# Reading mutations in a minibinder against an AlpA-family regulator

The surface this binder covers is a helix, plus a neighbouring stretch of loop and strand, on an AlpA-family transcriptional regulator from Chromatiaceae. It offers serines at the start of the helix, a tyrosine among nonpolar side chains, and several arginines.

Target sequence: MPTCVLRLRTVLERTGYSRSGLYARIAAGLLPRPIALGARAAAWPEHDIDAVLAAMIRGATDDELRSLVSDIHARRSNFGLGANPRALATTNVSAAQETPARLRTG

Starting minibinder, 85 residues: SSLNARIQSLLRRFRRYLASGDEDLLKEILRDLEELARSSSDSEDAYNLRELAKLIQILLKNGSDPDFMRMVREDILDQFEDLLQ

The two are predicted to dock like this:
Amino acid sequence: MPTCVLRLRTVLERTGYSRSGLYARIAAGLLPRPIALGARAAAWPEHDIDAVLAAMIRGATDDELRSLVSDIHARRSNFGLGANPRALATTNVSAAQETPARLRTG
Amino acid sequence: SSLNARIQSLLRRFRRYLASGDEDLLKEILRDLEELARSSSDSEDAYNLRELAKLIQILLKNGSDPDFMRMVREDILDQFEDLLQ
């Protein structure tokens, strides 16, 4: 199944949250942050939204949702690298002191 | 047009906040938005103004992820512009 990304309007429609409610839950760690698709374009991977909604339907607690969201974000960093990130060959991430300017709002 | 003028004044102050990082200015904007929402006779305007105020509250409470906060700031700009349409 192809990877799909959802824009803000679609996420609001699927979750039923107001705009401020969605952002408040992201700030609380209860929903995943969007990814940048380029200048002024933010979107959510559909499977990230689906995973959180499924957990909420199962009655997950806020602590369980925070753990799931943390796992979602961590897997984004390793997407396509599997469990062994040695393929990038950088053991000291001095570049991590650079400004993290890759997430632009869209 | 009186509503538009007040929204334009708030937007100018928000742009000054973006340039300066002055959070006292952001608190002033929040108070004025909440007052404007309470005084609005149009229920859609009041709802949209309250939603915008809640986005401002998120900026005031959370500075832990600069990329997320940048997204919130840019969405606030979009919501100000939408109110002026």

All structures and outcomes here come from comparing computed models, and none is measured.

In the starting design, the binder's third helix lays Glu51, Lys54, Leu55 and Ile58 along the target helix. Its fourth helix surrounds target Tyr23 with Phe68, Met71, Val72 and Asp75. Mutations are always in the binder, and each variant is made from and compared with the parent, meaning the best design so far.

## I58V

Binder Ile58 rests against target Tyr23 and Ala24, and I58V shortens it by a methyl group. I'd call I58V a predicted loser for binding the target. Valine keeps Tyr23 but loses Ala24, and other contacts rearrange, with binder Glu51 giving up its hydrogen bond to the target Ser20 backbone. The extra methyl probably helps fill the space between the helices, so isoleucine stays.

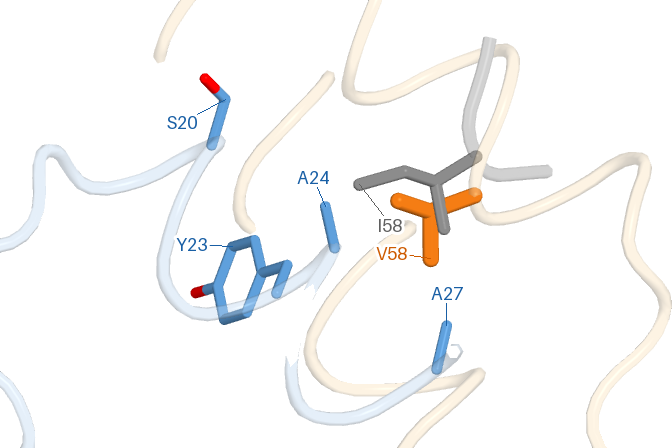
I58V, with the old side chain in gray, the new one in orange, and target Ser20, Tyr23, Ala24 and Ala27 in blue. These views use one predicted model apiece and draw its polar contacts as dashes; only those that persist from model to model count as bonds in the text.

## E51Y

Binder Glu51 hydrogen-bonds to target Ser18 and Ser20, including the Ser20 backbone. It seems that E51Y, placed in the parent, is very unfavorable to predicted binding. The variant has no reliable docked position, so I can't describe its contacts. A bulky, neutral ring is presumably a poor substitute for a carboxylate at this small polar site.

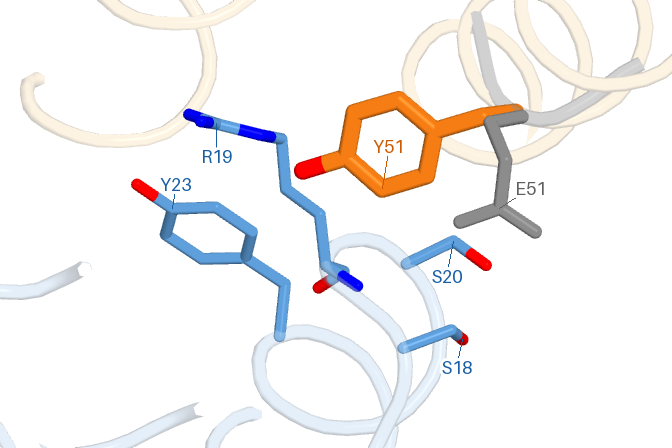
E51Y laid onto the parent's pose, beside target Ser18, Arg19, Ser20 and Tyr23.

## K54Q and I58V

This variant changes binder Lys54, which leans on target Ser20, together with Ile58, which covers target Tyr23 and Ala24. The pair yields a binder expected to grip the target less firmly than the parent. Yet the glutamine gains a hydrogen bond to Ser20 and reaches Ala24, while the valine keeps both partners. The contacts don't explain the drop. Since I58V also loses alone, I can't assign any blame to K54Q.

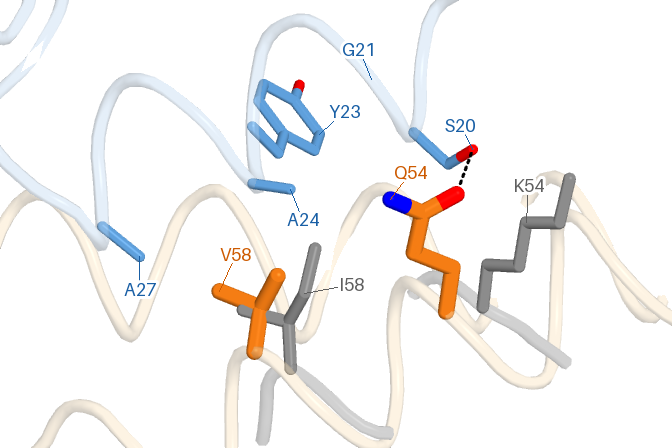
K54Q and I58V facing target Ser20, Tyr23 and Ala24.

## M71F

Binder Met71, on the fourth helix, touches target Tyr23 and Pro34. Incorporating M71F is predicted to boost affinity, and this variant becomes the parent. The ring keeps Pro34 and trades Tyr23 for target Ala42, while binder Phe68 now reaches Pro34 as well. My inference is that a broad, rigid ring covers this nonpolar patch better than a flexible methionine does.

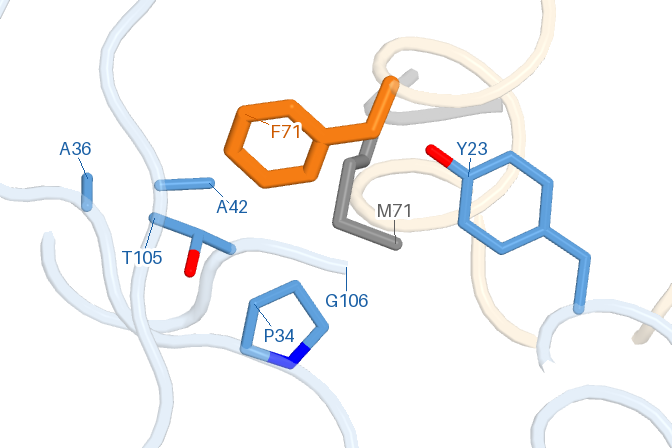
M71F among target Tyr23, Pro34, Ala36 and Ala42.

## E51L and L55W

In the new parent, binder Glu51 hydrogen-bonds to target Ser20, and binder Leu55 lies against target Arg19, Ser20 and Tyr23. Looking at E51L with L55W, the computed binding verdict is strongly unfavorable. No convincing complex emerges. Leucine cannot make glutamate's side-chain hydrogen bonds, and tryptophan may crowd the target helix, but this variant doesn't separate those effects.

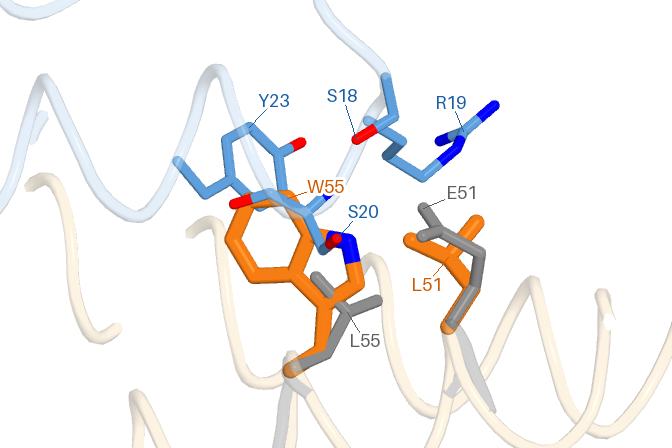
E51L and L55W laid onto the parent's pose, with target Ser18, Arg19, Ser20 and Tyr23.

## E51Q and D75I

Here the binder changes two acids: Glu51, bonded to target Ser20, and Asp75, which forms a salt bridge with target Arg19 and a hydrogen bond with target Tyr23. E51Q with D75I seems to diminish predicted affinity sharply. The binder's placement becomes uncertain. Removing negative charge near an arginine is a plausible cause, although the cost of D75I alone is unknown.

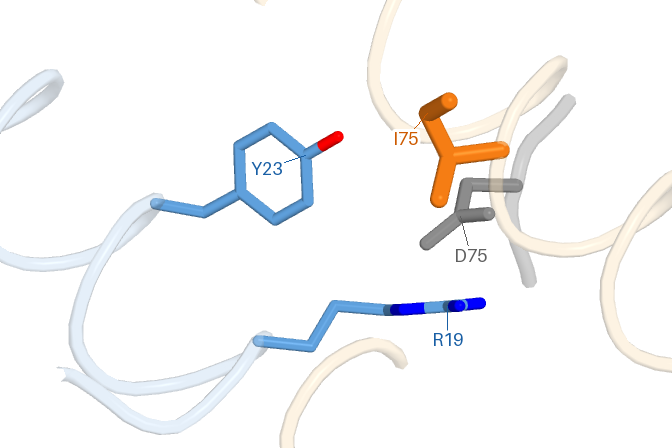
D75I, one mutation of the pair, beside target Arg19 and Tyr23.

## D67Q

Binder Asp67 sits early in the fourth helix and makes no lasting contact with the target. I'd call D67Q neutral for modelled binding, and it isn't carried forward. The longer glutamine only grazes target Pro34 and Ala36, probably burying too little surface to matter.

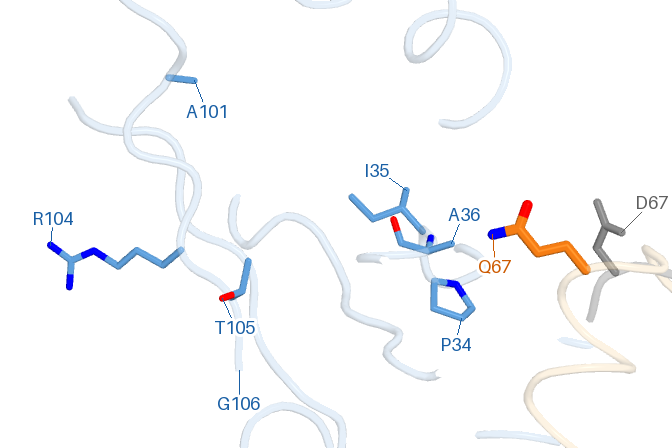
D67Q near target Pro34, Ile35 and Ala36.

## E51Q

On its own, E51Q swaps the binder carboxylate that bonds to target Ser20 for an amide of nearly the same shape. In the parent, it seems highly unfavorable to computed binding. Glutamine still hydrogen-bonds to both the side chain and backbone of Ser20, so lost contacts aren't the explanation.

I suspect charge. Target Arg19 and Ser20 begin a helix, where exposed backbone NH groups and the arginine itself should welcome an anion. That fits the tyrosine and leucine variants too, and it means E51Q could account for the earlier loss with D75I.

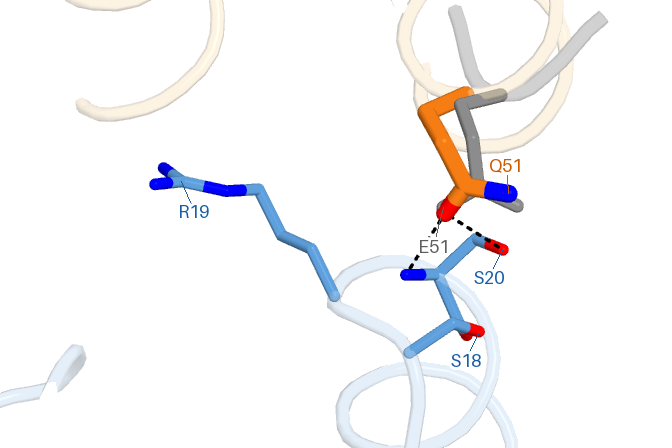
E51Q next to target Ser18, Arg19 and Ser20.

## I58V and D67N

Binder Ile58 contacts target Tyr23 and Ala24, whereas binder Asp67 has no regular partner. Combining I58V with D67N yields a binder predicted to hold the target less firmly than the parent. The asparagine stays out of the interface, and the valine loses Ala24. I58V is the likelier cause, given its similar result alone.

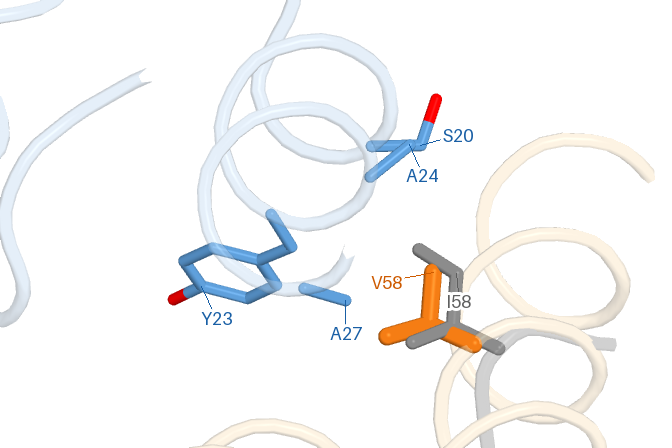
I58V from this pair, with target Ser20, Tyr23, Ala24 and Ala27.

## F71L

Binder Phe71 spans target Pro34 and Ala42. Incorporating F71L is expected to reduce affinity greatly. Leucine reaches only Pro34, and binder Phe68 loses its own contact with that proline. Hydrophobicity alone apparently isn't enough here: both leucine and methionine trail phenylalanine, which suggests that the ring's size and flat face matter.

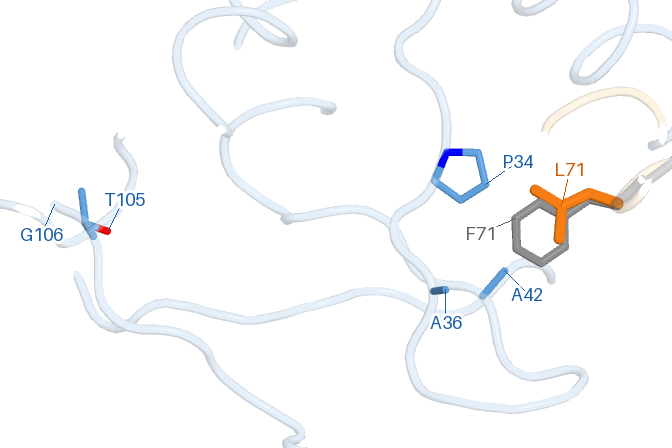
F71L against target Pro34, Ala36 and Ala42.

## K54T

Binder Lys54 lies alongside target Ser20. Looking at K54T, the predicted binding verdict is heavily unfavorable. Threonine still meets Ser20, but binder Ile58, a helical turn away, comes off target Ala24. A short side chain branched at its beta carbon may disturb how this helix sits, and the lost charge could also contribute.

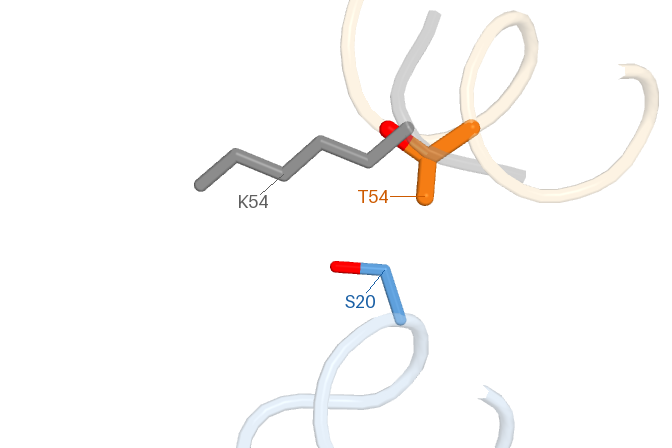
K54T beside target Ser20.

## E74K and D75E

Binder Glu74 only brushes target Arg40, while binder Asp75 pairs with target Arg19 and hydrogen-bonds to target Tyr23. E74K with D75E seems to leave predicted affinity intact, and the parent is retained.

The lysine lies against Arg40 and bonds to its backbone. The glutamate keeps the Arg19 salt bridge and touches Tyr23 without the hydrogen bond. Elsewhere, binder Phe71 gains target Ile35 and Ala36, but binder Asp65 leaves target Arg33. Such gains and losses may simply cancel.

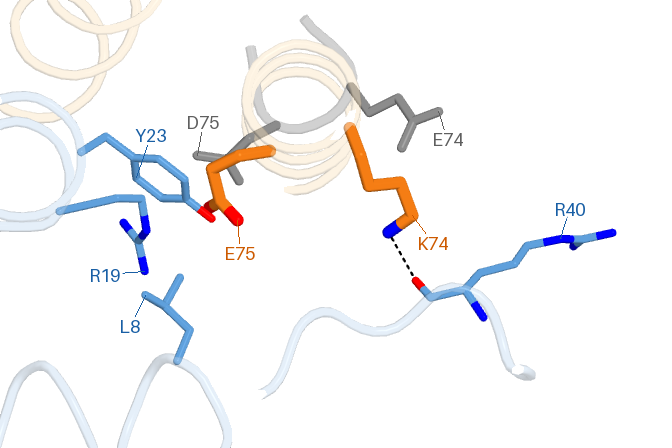
E74K and D75E with target Leu8, Arg19, Tyr23 and Arg40.

## S64G

Binder Ser64 lies in the loop between the third and fourth helices, with no stable target contact. I'd call S64G a predicted winner for binding, and it joins M71F in the parent. Glycine just skims target Ala27, but the binder as a whole shifts position. Because glycine allows backbone angles that other residues resist, the gain may come from a loop that lets the helices settle better.

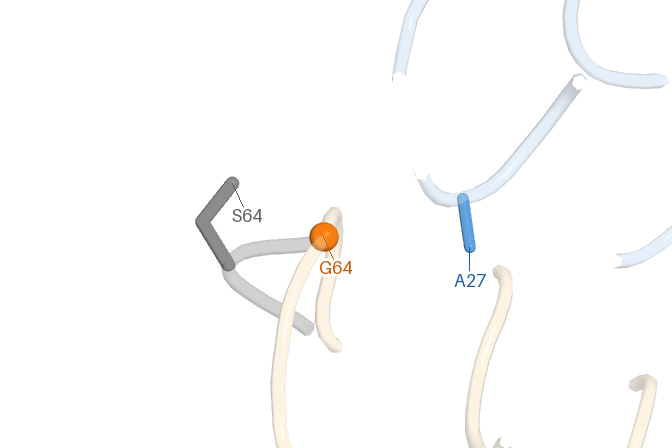
S64G near target Ala27, with the previous binder laid onto the new pose.

## F68V and F71Q

Binder Phe68 now nestles among target Tyr23, Ile26, Ala27, Arg33 and Pro34, and binder Phe71 touches target Tyr23 and Ala42. It seems that F68V and F71Q together are very unfavorable to modelled binding. The binder moves, the valine retains only Ile26 and Arg33, and the glutamine meets only Pro34. Removing both rings probably leaves the nonpolar patch poorly covered, though I can't apportion the loss.

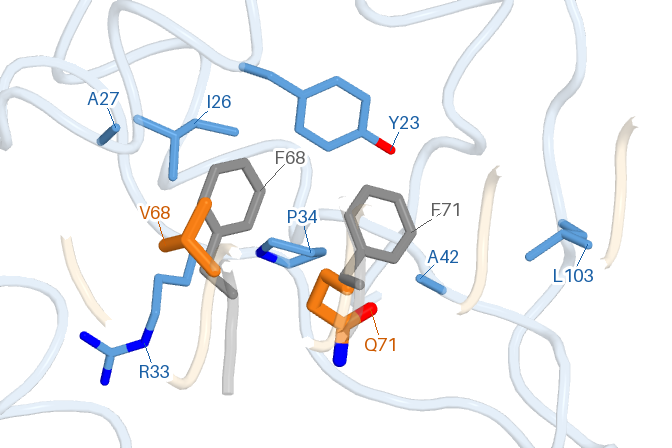
F68V and F71Q over target Tyr23, Ile26, Ala27, Arg33, Pro34 and Ala42.

## K54I

K54I puts a nonpolar side chain where binder Lys54 meets target Ser20. It yields a binder computed to grip far less firmly than the parent. Isoleucine keeps that contact, but binder Leu55 loses Ser20 and binder Phe68 loses target Pro34. Like threonine, isoleucine is beta-branched and uncharged, and with both the lost contacts belong to other residues. Lysine may therefore help position its neighbours.

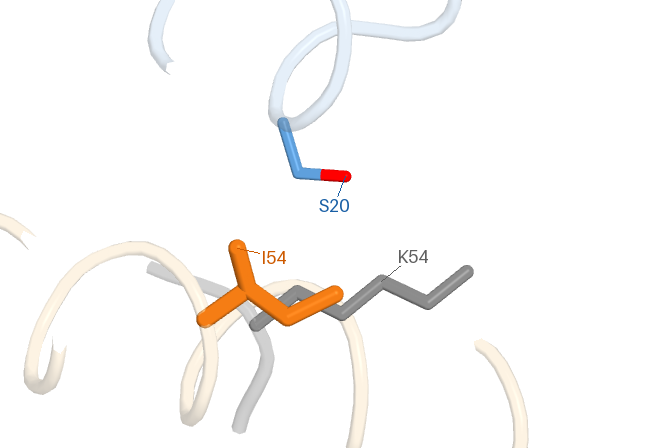
K54I alongside target Ser20.

## E51H and F68M

This pair alters binder Glu51, bonded to target Ser20, and binder Phe68, in its pocket around target Tyr23, Ile26 and Pro34. Incorporating E51H and F68M is predicted to reduce affinity severely. No trustworthy binding geometry results. Losing the carboxylate could be enough, judging by E51Q, so this says little about methionine at position 68.

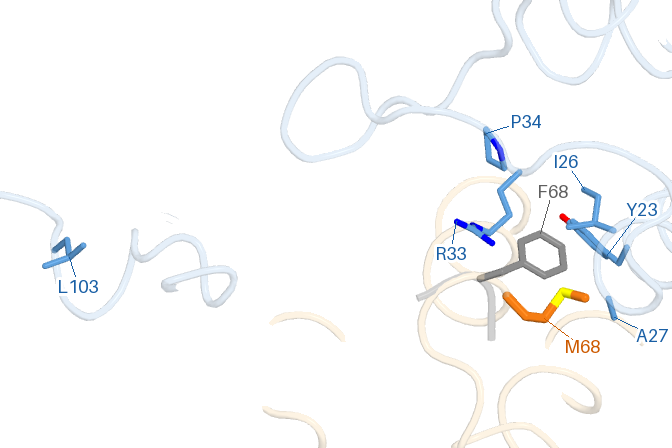
F68M from this pair, among target Tyr23, Ile26, Ala27, Arg33 and Pro34.

## D42S and L55M

Binder Asp42 is a loop residue without a consistent target partner, and binder Leu55 presses on target Ser20 and Tyr23. Looking at D42S with L55M, the predicted binding verdict is favorable, and both enter the parent.

The serine remains unengaged and the methionine keeps leucine's partners, but the binder repositions. Its Glu51 gains a hydrogen bond to the target Arg19 backbone, and its Phe71 leaves Tyr23 for target Ile35 and Ala36. Binder Asp75 loses its hydrogen bond to Tyr23, and binder Phe68 leaves target Pro34. Flexible methionine might permit this seating, but neither mutation is tested alone.

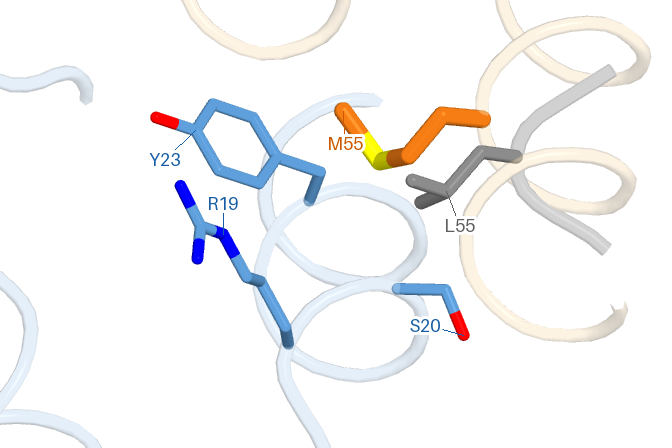
L55M from this pair, against target Arg19, Ser20 and Tyr23.

## D65T

Binder Asp65, in the loop before the fourth helix, forms a salt bridge with target Arg33. D65T seems to leave computed affinity about where it is, so aspartate stays. Threonine loses the bridge and hardly reaches Arg33. A likely reading is that this ion pair adds little, as is common where water competes for the charges.

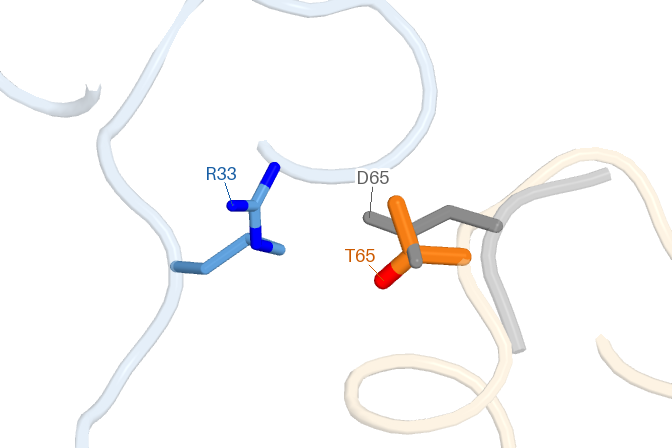
D65T next to target Arg33.

## I58A

I58A cuts binder Ile58, still against target Tyr23 and Ala24, back to a methyl group. I'd call it a heavy loser for predicted binding. Alanine makes no sustained target contact, the binder shifts, and its Met55 comes off target Ser20. Alongside the milder losses with valine, this suggests that the position needs enough bulk to reach the target helix.

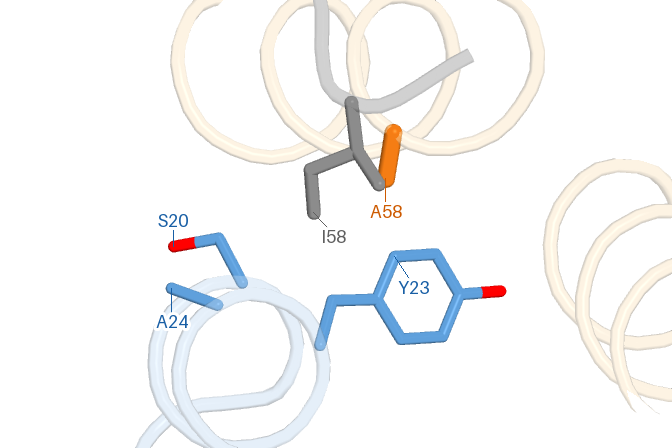
I58A facing target Ser20, Tyr23 and Ala24.

## The resulting design: D42S, L55M, S64G and M71F

The best design overall carries these four mutations. Its predicted binding is far better than that of the starting design, and its interface is modelled with confidence.

Final sequence: SSLNARIQSLLRRFRRYLASGDEDLLKEILRDLEELARSSSSSEDAYNLRELAKMIQILLKNGGDPDFMRFVREDILDQFEDLLQ

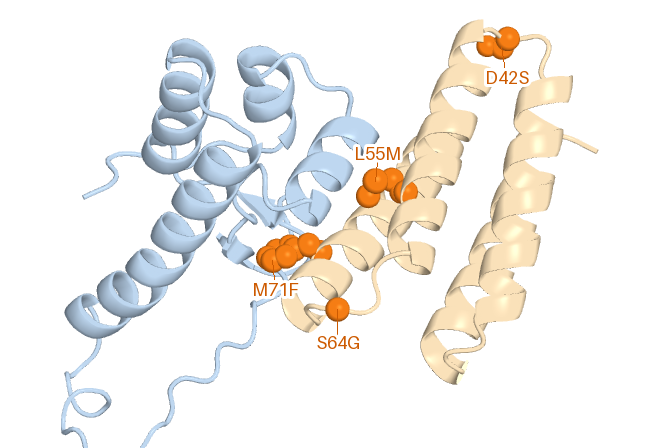
The whole final complex, with the target pale blue, the binder pale orange, and side chains that differ from the start as orange spheres.

## What this target wants from a binder

At the start of the target helix, the predictions favor glutamate at binder position 51, hydrogen-bonded to target Ser20 and the Arg19 backbone. Further along, they favor binder Lys54 against target Ser20 and binder Ile58 against target Tyr23 and Ala24. Binder Met55 fits between them, although its benefit is seen only together with D42S.

Over the nonpolar patch, the models prefer phenylalanines at binder positions 68 and 71. The evidence is cleanest for position 71, which covers target Pro34, Ile35, Ala36 and Ala42, since position 68 is only ever changed in pairs. Glycine at binder position 64 also helps, probably through the loop's shape.

Acidic residues meet the surrounding arginines: binder Asp75 and Asp82 pair with target Arg19, and binder Asp78 and Glu81 with target Arg40. Their individual worth is untested, and the bridge to target Arg33 appears dispensable.

The predictions argue against removing the charge at binder position 51, putting beta-branched residues at 54, shrinking 58, or giving up the aromatic ring at 71.